# Fitting a nanobody to a PIN domain-containing protein

The surface this nanobody covers on its target, a PIN domain-containing protein, is built mostly from strands. It offers a patch of isoleucine, leucine and alanine, along with asparagines and acidic side chains.

Target sequence: MKLDISYKPNYFLYAQLIIRHIENYVSKHPDAENAIFDLRDIYELFRQDKASSTTNLDGILNIADEYKVETLNGDKKLISKYAINVADNSLLIDFDPDALQAIKAGKKIIVPDATITE

Starting nanobody: QVQLQESGGGLVQPGGSLRLSCAASGFTFDGAFVSWVRQAPGEGREWVSSIWGRGGTTYYADSVKGRFTIARDNVKNTLYLLMDSLKSDDTAVYYCARYDFDVKTYSWGQGTQVTVSS

At the outset, the binder's Phe33, Trp52, Tyr99 and Phe101 all rest against the target's Leu92, while its CDR2 and CDR3 loops supply hydrogen bonds. Numbering is sequential along each chain and follows no antibody scheme. All structures and effects on binding here are computed predictions, not laboratory measurements.

## 1. Y106F

What happens when Y106F removes a hydroxyl from CDR3? The mutation is predicted to be damaging. The binder's Tyr106 hydrogen-bonds to the target's Asn85 and Asp88, and with phenylalanine the nanobody cannot be placed reliably. Those bonds may matter in this particular sequence, and the starting design remains the running best.

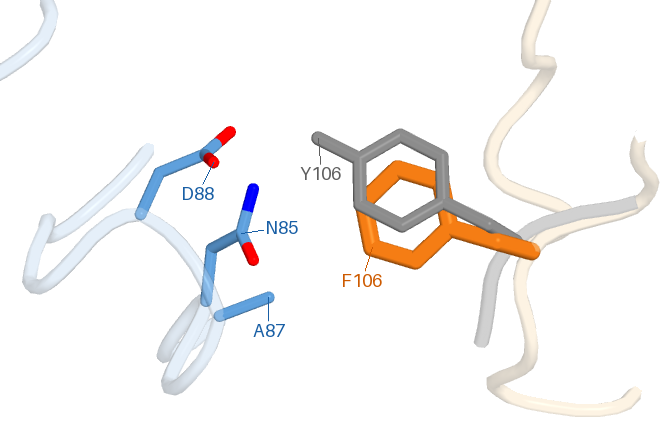
Y106F overlaid on the earlier pose, with the old side chain gray, the new one orange and target Asn85, Ala87 and Asp88 blue. Dashes in these pictures mark polar contacts in a single prediction; only those that persist from model to model count as bonds in the text.

## 2. G53R

How does CDR2 respond to G53R? Predicted affinity is lower, and the glycine stays. The binder's Gly53 only grazes the target's Glu33 and Asn34, and the mutant's position is uncertain. Despite the nearby acid, arginine may be too bulky or may restrict the loop's shape.

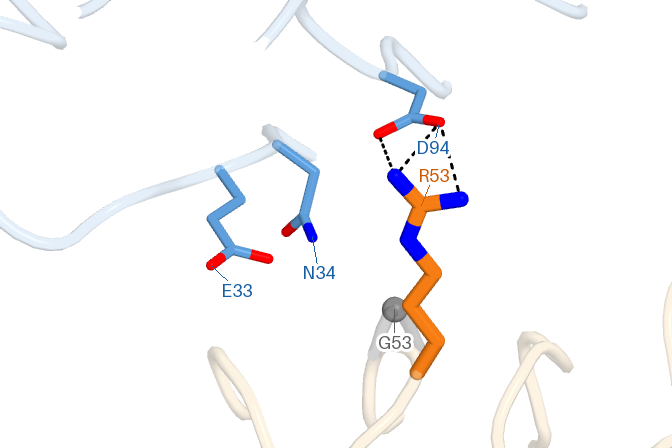
G53R with target Glu33, Asn34 and Asp94.

## 3. W52H

Can histidine stand in for tryptophan in CDR2, as in W52H? The swap is predicted to destabilize the complex and is dropped. The binder's Trp52 lies against the target's Asn34, Ile36, Leu92, Ile93 and Asp94, and its backbone bonds to Asn34. The mutant has no dependable docking, probably because a small polar ring cannot cover that much surface.

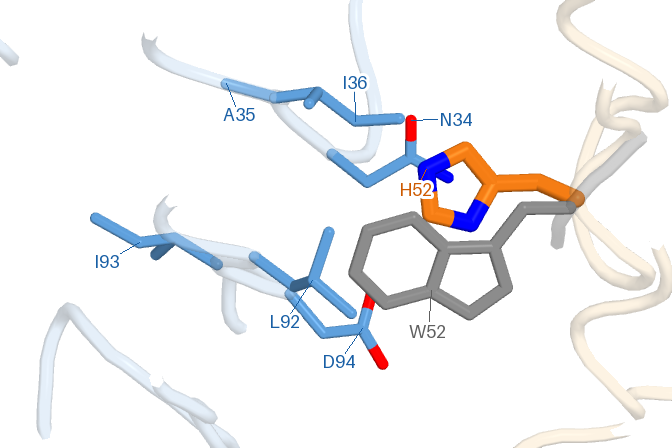
W52H overlaid on the earlier pose, with target Asn34, Ile36 and Leu92.

## 4. R54P, G55R and T57S

What comes of changing CDR2 with R54P, G55R and T57S together? The combination is predicted to be beneficial and becomes the running best.

The binder's Arg55 keeps glycine's backbone hydrogen bond to the target's Glu33, adds packing and a salt bridge there, and bonds to the backbone of target Asp31. The binder's Ser57 also hydrogen-bonds to Glu33, which threonine only brushed, while position 54 stays marginal. Polar partners plausibly suit this acidic loop, but the mutations share the credit.

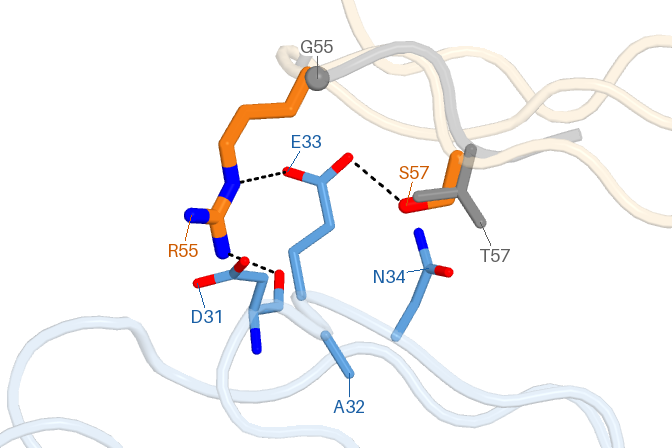
G55R and T57S with target Asp31, Glu33 and Asn34.

## 5. Y106R

What does a positive charge in CDR3, from Y106R, do? It is predicted to be neutral, so tyrosine stays. Hydrogen bonds to the target's Asn85 and Asp88 give way to a salt bridge with Asp88, and binder Tyr59 picks up contact with target Ala35. This looks like an even trade.

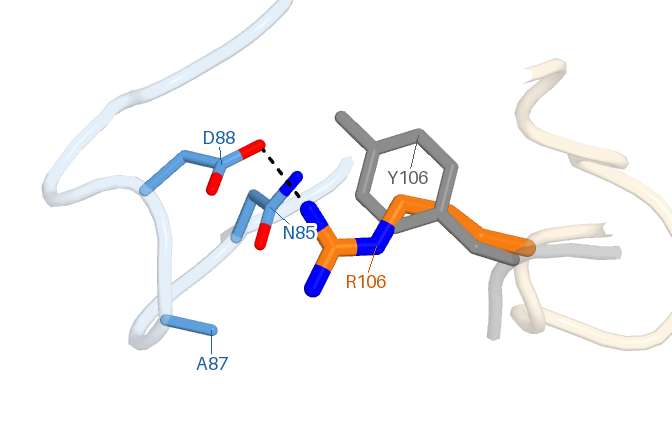
Y106R with target Asn85, Ala87 and Asp88.

## 6. D30S, Y99I and Y106F

How does D30S in CDR1 fare alongside Y99I and Y106F in CDR3? The set is predicted to be tolerated, without displacing the running best. The binder's Ile99 keeps target Leu92 but loses Ala83 and Asn85, and its Phe106 trades hydrogen bonds for packing against Asn85. Position 30 makes no lasting contact either way.

Elsewhere, binder Lys104 gains target Tyr82, and binder Ser57 loses its bond to target Glu33. Since Y106F alone is predicted to harm the starting design, its cost seems to depend on the surrounding sequence.

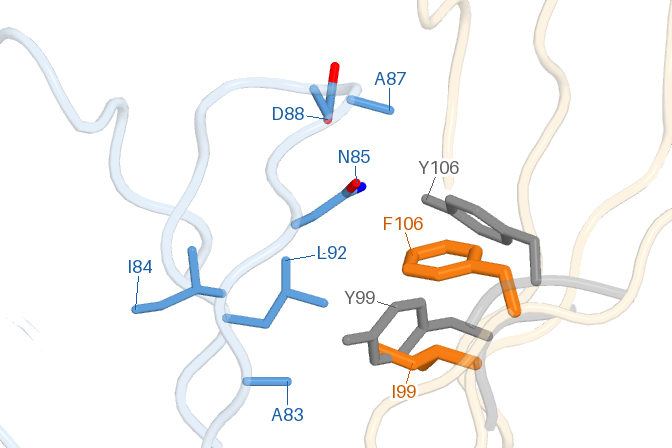
Y99I and Y106F with target Ala83, Asn85, Asp88 and Leu92.

## 7. G56N

Does it matter if G56N gives a CDR2 glycine a side chain? Predicted affinity is about the same, and the mutation is not kept. The binder's Gly56 makes a backbone hydrogen bond to the target's Glu33, which asparagine merely skims. That bond appears dispensable.

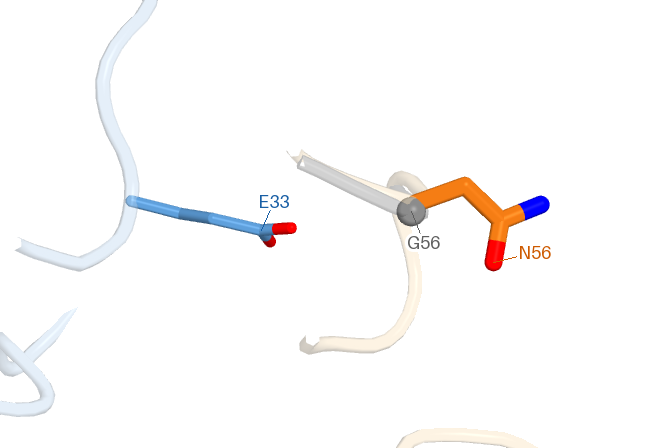
G56N with target Glu33.

## 8. F101D

What if F101D exchanges a CDR3 ring for an acid? This is predicted to be severely deleterious and is discarded. The binder's Phe101 covers the target's Lys81, Tyr82, Ala83 and Leu92, and no convincing complex emerges with aspartate. Even with a lysine nearby, a short charged group probably cannot replace that nonpolar packing.

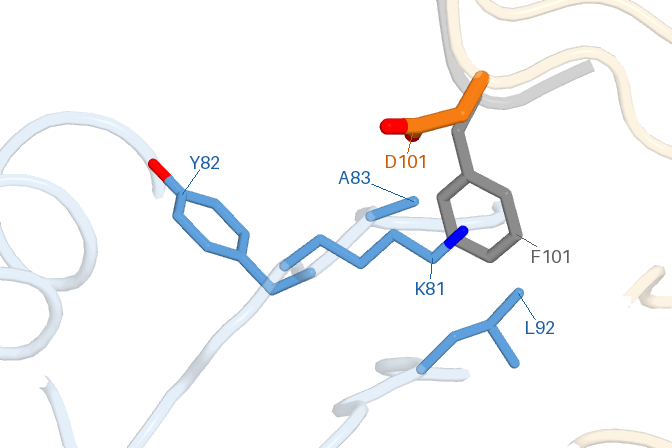
F101D overlaid on the earlier pose, with target Lys81, Tyr82, Ala83 and Leu92.

## 9. R55K

How does lysine compare with arginine in the CDR2 mutation R55K? The exchange is predicted to be neutral, and arginine remains. The binder's Lys55 retains the packing and backbone bond with the target's Glu33, but loses the salt bridge and the bond to target Asp31. Neither lost interaction seems essential.

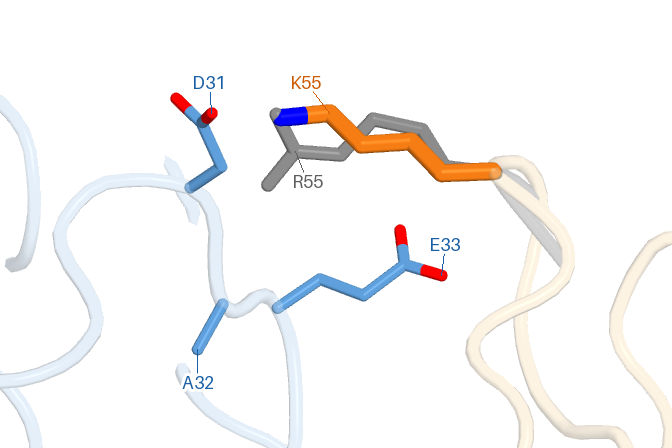
R55K with target Asp31, Ala32 and Glu33.

## 10. P54Q, Y59W and Y106F

Where do P54Q and Y59W in CDR2, with Y106F in CDR3, take us? Predicted affinity is far lower, and none is retained. In the running best, binder Tyr59 hydrogen-bonds to the backbone and side chain of target Asn34 and leans on Ile36. Binder Tyr106 bonds to target Asn85 and Asp88, while binder Pro54 hardly reaches the surface.

The mutant cannot be positioned with confidence. Tryptophan may fit poorly where tyrosine sat, but the three effects cannot be separated.

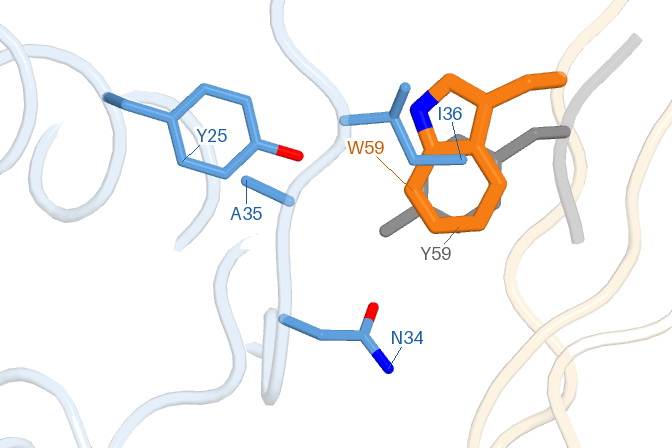
Y59W with target Tyr25, Asn34, Ala35 and Ile36.

## 11. W52F

What about a wholly nonpolar ring in CDR2, through W52F? It is predicted to be highly damaging, so tryptophan stays. The binder's Trp52 spans the target strands carrying Ile36 and Leu92, whereas the mutant's placement is unresolved. Aromatic character alone apparently falls short of what the larger indole provides.

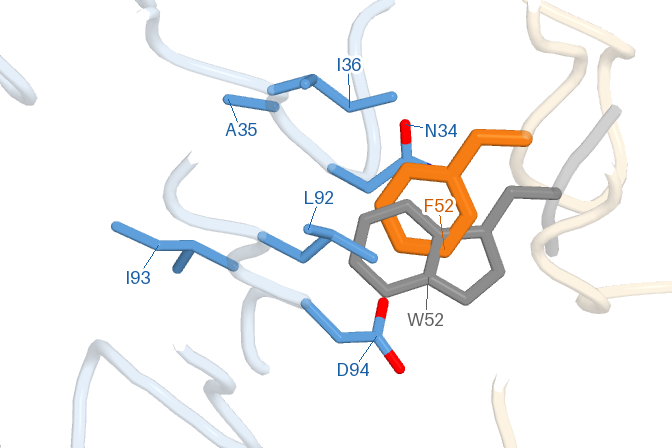
W52F with target Asn34, Ile36, Leu92 and Asp94.

## 12. Y59I

Does a branched hydrocarbon suit CDR2, as in Y59I? The mutation is predicted to destabilize the complex greatly and is set aside. No trustworthy arrangement is found. Isoleucine might complement the target's Ile36, but it lacks tyrosine's reach and hydroxyl, which probably support the bonds to target Asn34.

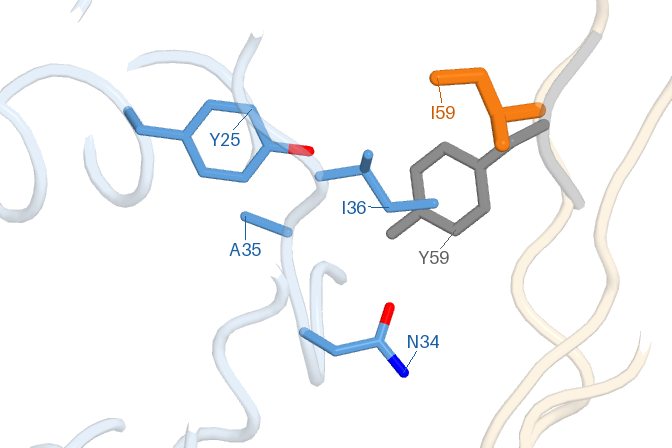
Y59I overlaid on the earlier pose, with target Asn34, Ala35 and Ile36.

## 13. W52E

What follows when W52E puts glutamate into CDR2? Predicted affinity is much lower, leaving the running best unchanged. Tryptophan's broad contact gives way to an ill-defined complex. An acid presumably sits badly against the target's nonpolar Ile36 and Leu92 and its negative Asp94.

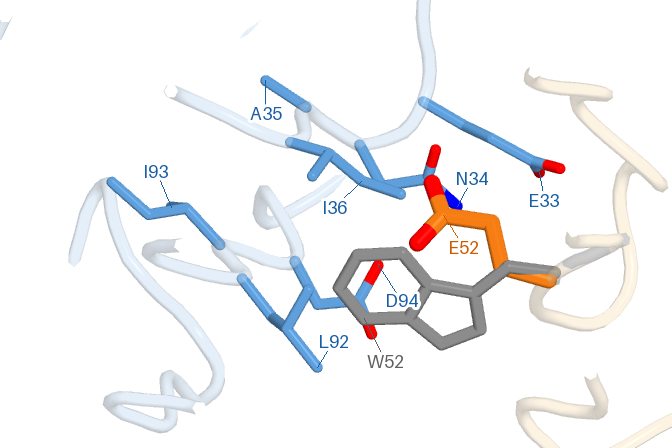
W52E overlaid on the earlier pose, with target Ile36, Leu92 and Asp94.

## 14. Y59N

Can an amide do tyrosine's job in CDR2, as in Y59N? The change is predicted to be strongly deleterious and is not adopted. The mutant has no clear binding position. Asparagine can form hydrogen bonds, but is likely too short to engage the target's Asn34 while also covering Ile36.

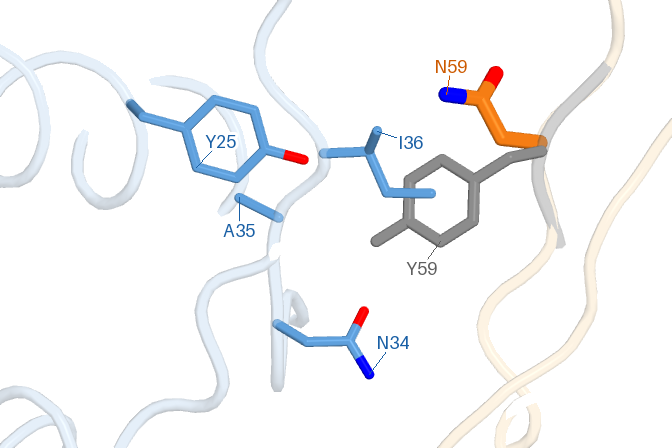
Y59N overlaid on the earlier pose, with target Asn34, Ala35 and Ile36.

## 15. F29I, Y99F and Y106E

What is the effect of F29I in CDR1 with Y99F and Y106E in CDR3? Together they are predicted to be advantageous, and this mutant becomes the running best.

The binder's position 29 still has no steady contact, and its Phe99 meets the target's Ala83, Asn85 and Leu92 just as tyrosine does. Binder Glu106 gives up the bonds to target Asn85 and Asp88, only brushing Asn85 and Ala87. These contacts do not explain the gain, and no single mutation can claim it.

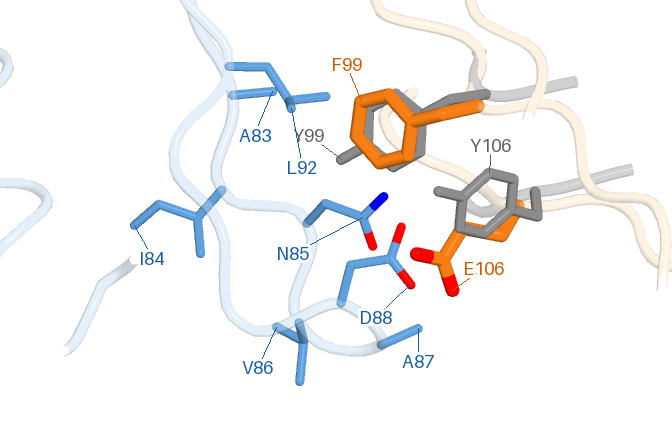
Y99F and Y106E with target Ala83, Asn85, Asp88 and Leu92.

## 16. W52F, F99L and E106F

How does W52F in CDR2 behave with F99L and E106F in CDR3? The trio is predicted to be very damaging and is rejected. It replaces two binder rings that rest on the target's Leu92, plus a lightly engaged glutamate, and leaves the docking uncertain. Losing binder Trp52 is a likely cause, given W52F alone, though the others may contribute.

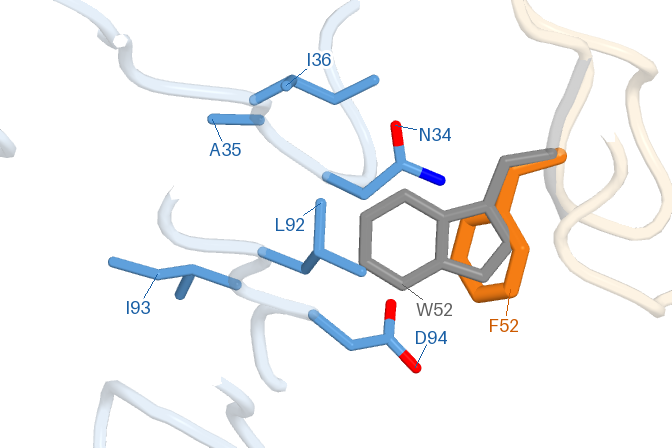
W52F overlaid on the earlier pose, with target Asn34, Ile36 and Leu92.

## 17. F33L

What happens when F33L replaces a CDR1 ring with leucine? It is predicted to stabilize the complex greatly and is carried forward. The binder's Phe33 touches the target's Ile36 and Leu92, while Leu33 keeps only Leu92, and binder Phe101 loses target Tyr82. Lost contacts do not explain the improvement, though a smaller side chain may let its neighbours settle more comfortably.

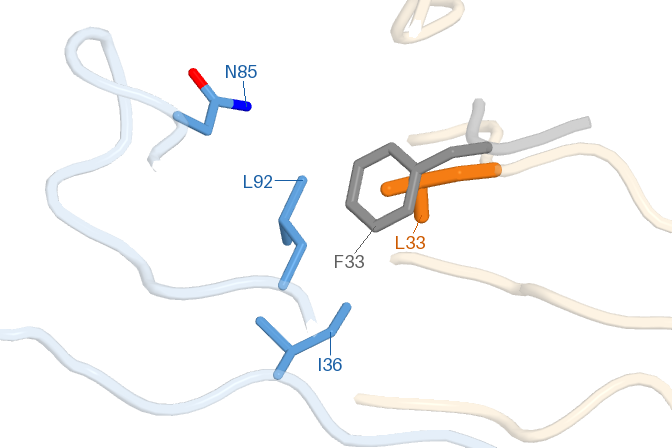
F33L with target Ile36, Asn85 and Leu92.

## What this target wants

The best design overall carries F29I, F33L, R54P, G55R, T57S, Y99F and Y106E. Its interface is confidently modelled, and its predicted affinity is far higher than the starting design's.

Final nanobody: QVQLQESGGGLVQPGGSLRLSCAASGFTIDGALVSWVRQAPGEGREWVSSIWGPRGSTYYADSVKGRFTIARDNVKNTLYLLMDSLKSDDTAVYYCARFDFDVKTESWGQGTQVTVSS

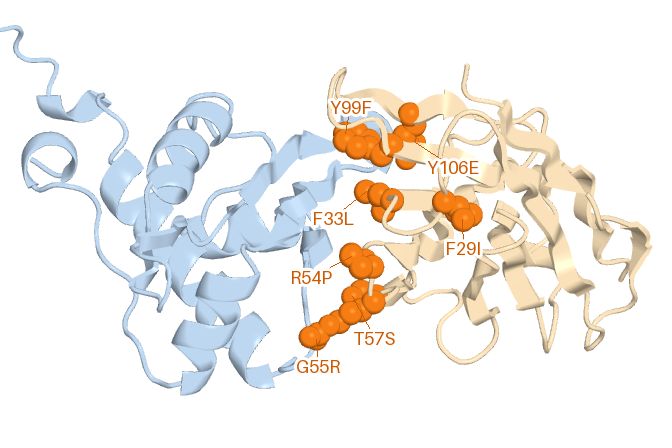
The whole final complex, with the target pale blue, the binder pale orange and side chains that differ from the start as orange spheres.

The predictions favor a nonpolar cluster around the target's Leu92, made of the binder's Trp52, Phe101, Phe99 and Leu33. Position 52 prefers tryptophan to every alternative tried, and position 33 prefers leucine to phenylalanine. Position 99 accepts phenylalanine or isoleucine in some combinations. Beside this cluster, the favored residue at binder position 59 is tyrosine, which both bonds to target Asn34 and covers Ile36.

The polar contacts appear more forgiving. Arginine or lysine serves at binder position 55, next to target Glu33, and position 106 accommodates either charge in the settings tried. In the final model, binder Glu106 bonds to target Asn85 but lies near the like-charged Asp88, which pairs with the binder's framework Arg45 and touches its Trp47.

The predictions argue against shrinking the binder's Trp52, shortening its Tyr59, putting aspartate at 101 or putting arginine at 53. They seem to reward how well each side chain fits more than how much of the target it touches.